User: The target is a transcriptional antiterminator from the Pseudomonas aeruginosa group, possibly one domain of it: MDGYRPIACDLHDYLEIACLYRYRLRLELDGDLCFEAEARTTLIQADQPGGDKAEYLEVEVDGATRLLRLDRLQSITALTEGALFRHVRLR

The starting binder is a nanobody: QVQLVESGGGLVQAGDSLTLSCAASGRSFSDSAMGWFRQHPGKEREFVASIRPLFNVAYYADSVKGRFTISRDDVKNMVYLQMNSLKPEDTAVYYCAASKRGGRYNDEEYYDYWGQGTQVTVSS

How does it sit on the target?

Expert: It cannot be placed reliably. All structures and binding effects here are computed, with nothing measured. Numbering runs sequentially along each chain rather than following an antibody scheme.

User: Comparing each variant with the best so far, the baseline, what do binder substitutions P53V in CDR2 and G103P in CDR3 do?

Expert: Predicted binding is reduced, so the start remains the baseline. Neither design has a dependable pose to explain why.

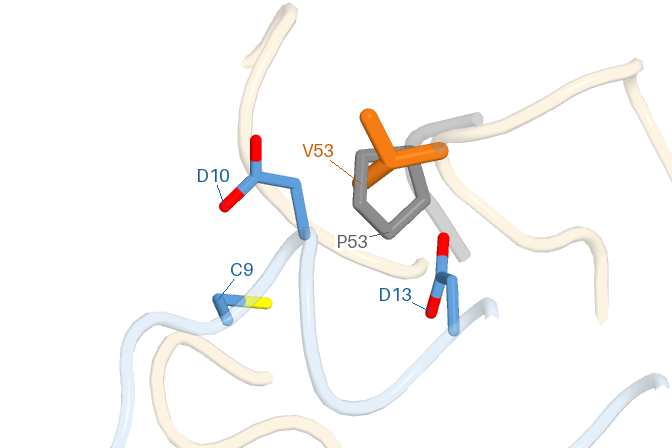
P53V, with the old side chain gray, the new one orange, and target C9, D10 and D13 blue. Each close-up shows one of several predicted models, with close polar atoms joined by dashes; the description keeps to bonds found in a majority of the models.

User: What about R52I and Y59I in CDR2?

Expert: Predicted affinity rises, and both are kept. The nanobody now settles against a target helix, with I52 on target D13 and I59 on target L20. Compact hydrophobic side chains may fit here better than long or aromatic ones, though this pair cannot separate their contributions.

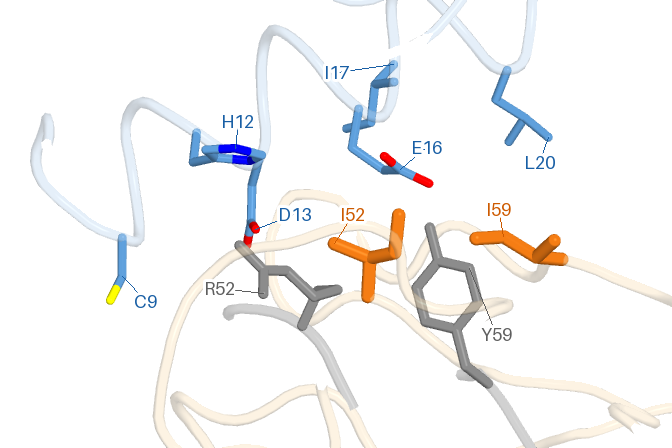
R52I and Y59I with target D13, E16, I17 and L20.

User: And F55M with A58I, also in CDR2?

Expert: Computed binding goes down sharply, and both are dropped. In the baseline, F55 lies against target Y14, I17 and L84, while A58 grazes target L20. The variant has no reliable placement. Flexible methionine may replace the flat ring poorly, or isoleucine may crowd position 58.

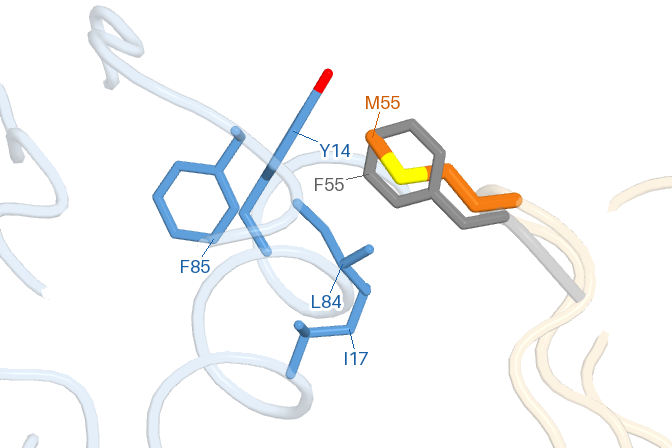
F55M with target Y14, I17, L84 and F85.

User: How does L54Q in CDR2 fare with G102R in CDR3?

Expert: The pair is predicted to weaken binding greatly, so the baseline stands. L54 rests on target D13, Y14 and I17, and G102 brushes target C9, H12 and D13. The variant's pose is uncertain, perhaps because glutamine is too polar or arginine too large.

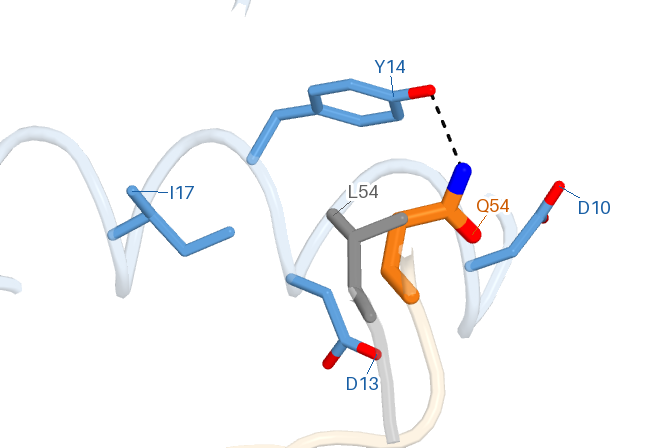
L54Q with target D10, D13, Y14 and I17.

User: What does Y110R in CDR3 do?

Expert: It is predicted to be roughly neutral and is not adopted. The tyrosine leans on target I44, whereas arginine finds no lasting partner. Binder R104 gains a backbone hydrogen bond to target E16, which may offset the loss, or the ring may simply contribute little.

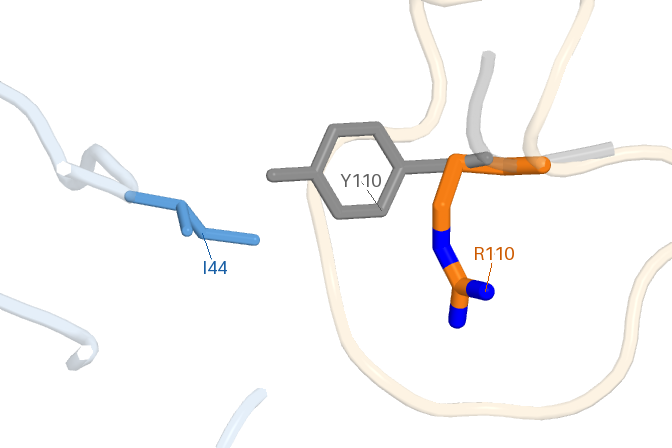
Y110R with target I44.

User: What about I52H with L54R?

Expert: Predicted affinity falls steeply, and neither is kept. Both original residues touch target D13, with L54 also reaching target Y14 and I17. The variant cannot be placed with confidence, suggesting that nonpolar packing matters more here than offering the aspartate a positive charge.

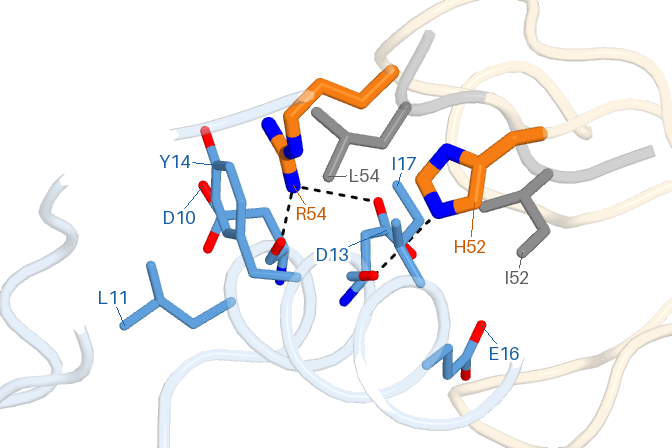
L54R and I52H with target D13, Y14, E16 and I17.

User: And V57L in CDR2 with R104T in CDR3?

Expert: These are predicted to be strongly deleterious, leaving the baseline as it is. V57 sits against target I17 and Y21, while R104 lies on target strand residue T42 and hydrogen bonds to its backbone. No clear pose survives. Threonine may be too short to reach the strand, or leucine may fit the helix poorly.

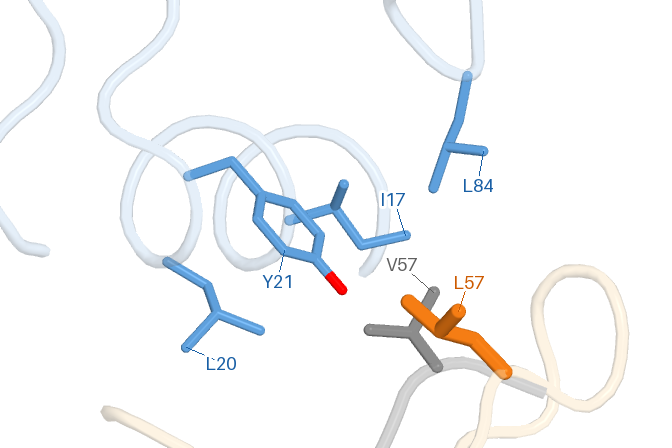
V57L with target I17, L20, Y21 and L84.

User: What happens with S32Y in CDR1 plus N106T and D107L in CDR3?

Expert: Predicted binding is improved, and all three join the baseline. None holds a steady target contact before or after, so the effect may come through loop shape. Binder R104 gains a backbone hydrogen bond to target E16, but that also appears with the neutral Y110R and is at most a partial explanation.

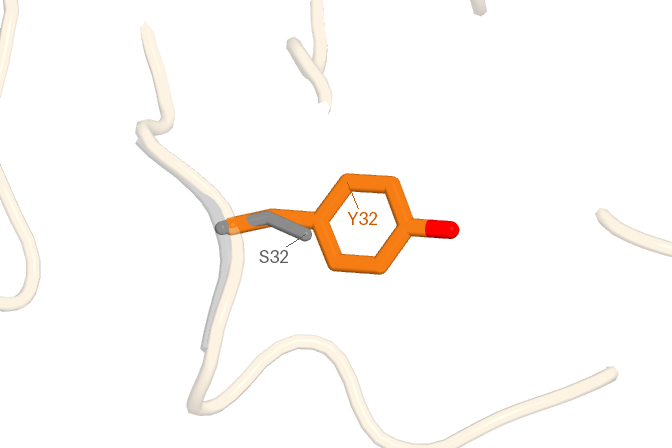
S32Y, with no target residue near enough to draw.

User: What about L54I alone?

Expert: Computed binding goes down, so leucine stays. Both isomers touch target D13, Y14 and I17, so the contacts do not explain the difference. Isoleucine branches closer to the backbone, which may suit this site less well.

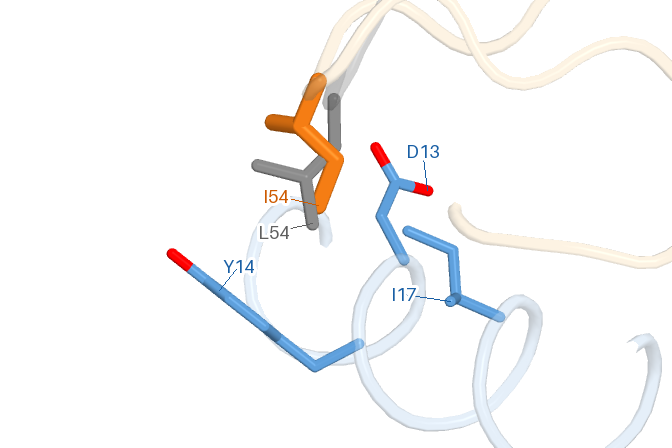
L54I with target D13, Y14 and I17.

User: And I52N with G102A?

Expert: Predicted binding is greatly reduced, and both are discarded. In this baseline, I52 meets target D13 and the G102 backbone hydrogen bonds to target H12. The variant lacks a trustworthy pose. Polar asparagine may spoil the packing, though alanine could also disturb CDR3.

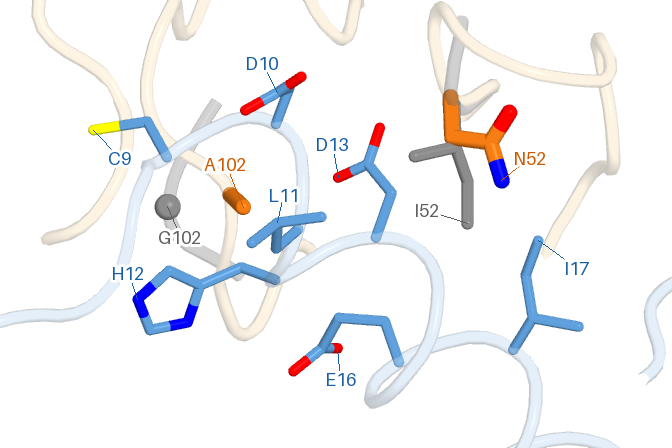
G102A and I52N laid onto the earlier design's pose, with target H12, D13, E16 and I17.

User: What does I52R do by itself?

Expert: Predicted affinity falls sharply, so I52 remains. Restoring the starting arginine replaces the packing against target D13 with an unresolved pose. This isolates position 52 as important: despite the acidic neighbors, a long charged side chain apparently does not fit.

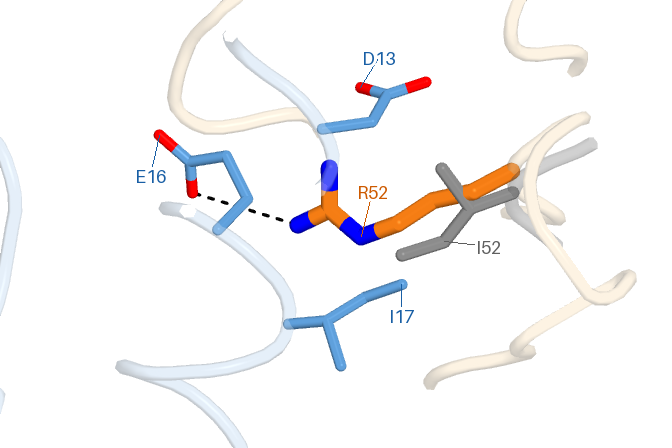
I52R with target D13, E16 and I17.

User: How about L54R, V57I and Y110T together?

Expert: They are predicted to weaken binding severely, and none carries forward. L54 and V57 cover the target helix around I17, and Y110 touches target I44, but the variant has no dependable placement. L54R is a plausible cause, given the other losses involving that position, though it is not isolated.

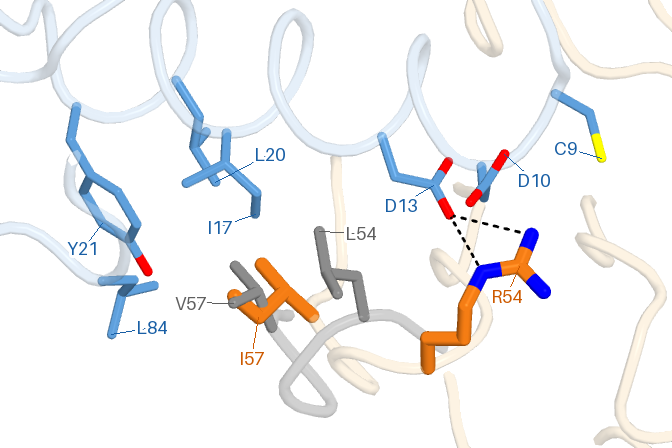
V57I and L54R with target D13, I17, L20 and Y21.

User: What about Y105L in CDR3?

Expert: It is predicted to be deleterious, and tyrosine is retained. Y105 hydrogen bonds to target D13 and rests against both D13 and E16, while leucine keeps only the E16 contact. Binder R104 also loses its backbone bond to target E16. New packing of I52 on target E16 and a salt bridge from R101 to target E55 apparently do not compensate.

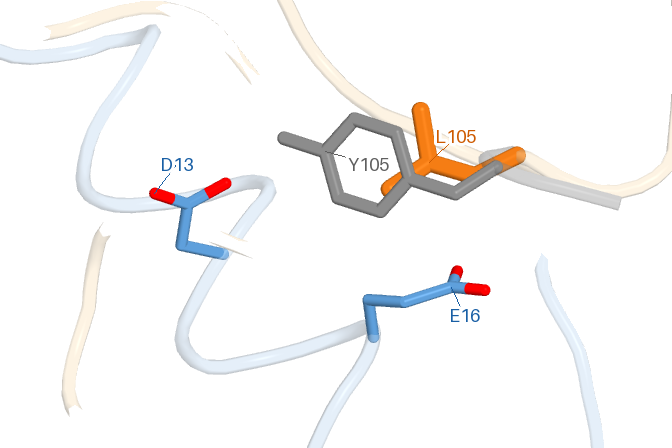
Y105L with target D13 and E16.

User: And Y105G?

Expert: Computed binding goes down a long way, so Y105 stays again. Glycine keeps none of its target contacts. The same R104 bond disappears and the same R101 bridge appears as with leucine, so the larger loss suggests that side-chain bulk matters alongside the hydrogen bond. Glycine may also loosen the loop.

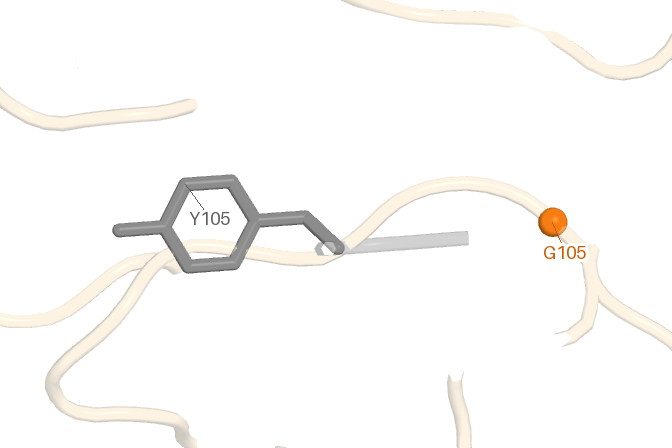
Y105G, with the old binder laid onto the new pose and no target residue close enough to draw.

User: What does A58P in CDR2 do?

Expert: It is predicted to strengthen binding and enters the baseline. Proline, like alanine, only skims target L20, but binder I52 gains contacts with target E16 and I17. The proline ring restricts the backbone and may hold CDR2 in a better shape for packing.

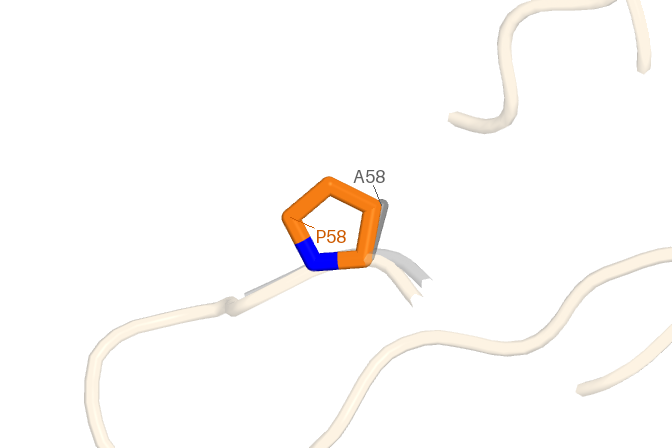
A58P, with no target residue within drawing range.

User: And S99A with G102L in CDR3?

Expert: Predicted affinity rises, and both are adopted. Position 99 has no lasting target contact either way, and the light touch of position 102 shifts from target C9 and H12 to H12 and E55. Binder R101 gains a salt bridge to target D10, so a loop adjustment may be responsible, though neither substitution can be credited alone.

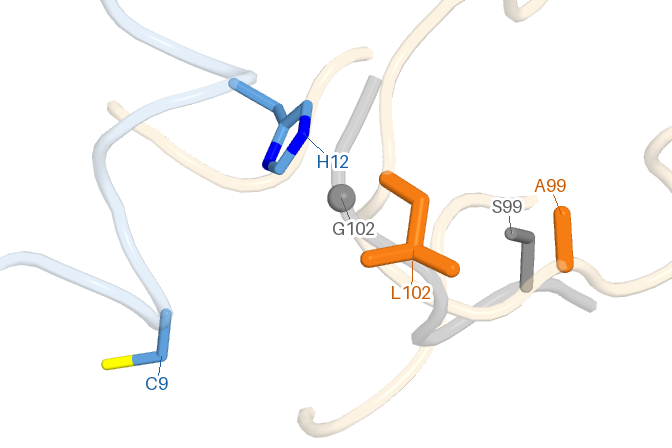
G102L and S99A with target C9 and H12.

User: Which design is best overall?

Expert: The one carrying S32Y, R52I, A58P, Y59I, S99A, G102L, N106T and D107L, with a confident modelled interface and greatly improved predicted binding over the start: QVQLVESGGGLVQAGDSLTLSCAASGRSFSDYAMGWFRQHPGKEREFVASIIPLFNVPIYADSVKGRFTISRDDVKNMVYLQMNSLKPEDTAVYYCAAAKRLGRYTLEEYYDYWGQGTQVTVSS

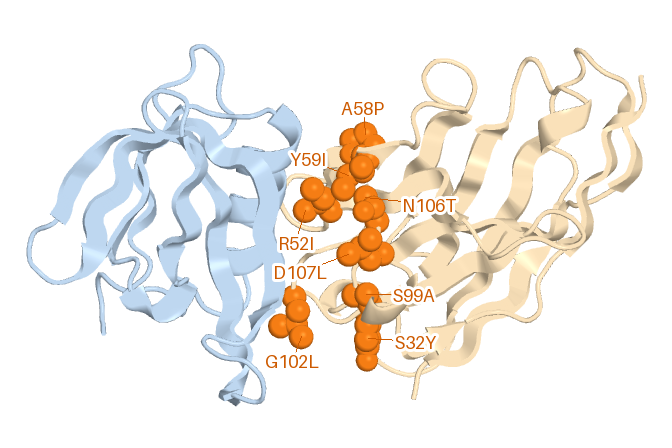
The whole final complex, with the target pale blue, the binder pale orange, and side chains that differ from the start as orange spheres.

User: What does this target want from a binder?

Expert: The predictions favor a hydrophobic CDR2 along the target helix from D13 to Y21. That means compact, nonpolar I52, leucine in preference to isoleucine at 54, aromatic F55 on target Y14, I17 and L84, and aliphatic V57 and I59 toward target Y21 and L20.

In CDR3 they favor polar partners for the target's acids. R101 pairs with target D10 and D13, and Y105 offers a ring and a hydrogen bond to target D13. R104 forms a salt bridge with target E55 and hydrogen bonds to target T42 and E16. Residues with little contact, such as P58, may help by shaping the loops, while Y110 appears replaceable.

The predictions disfavor arginine at 52 and smaller side chains at 105. Less certainly, because those substitutions come in combinations, they also argue against polar residues at 52 or 54 and against replacing F55, V57 or R104.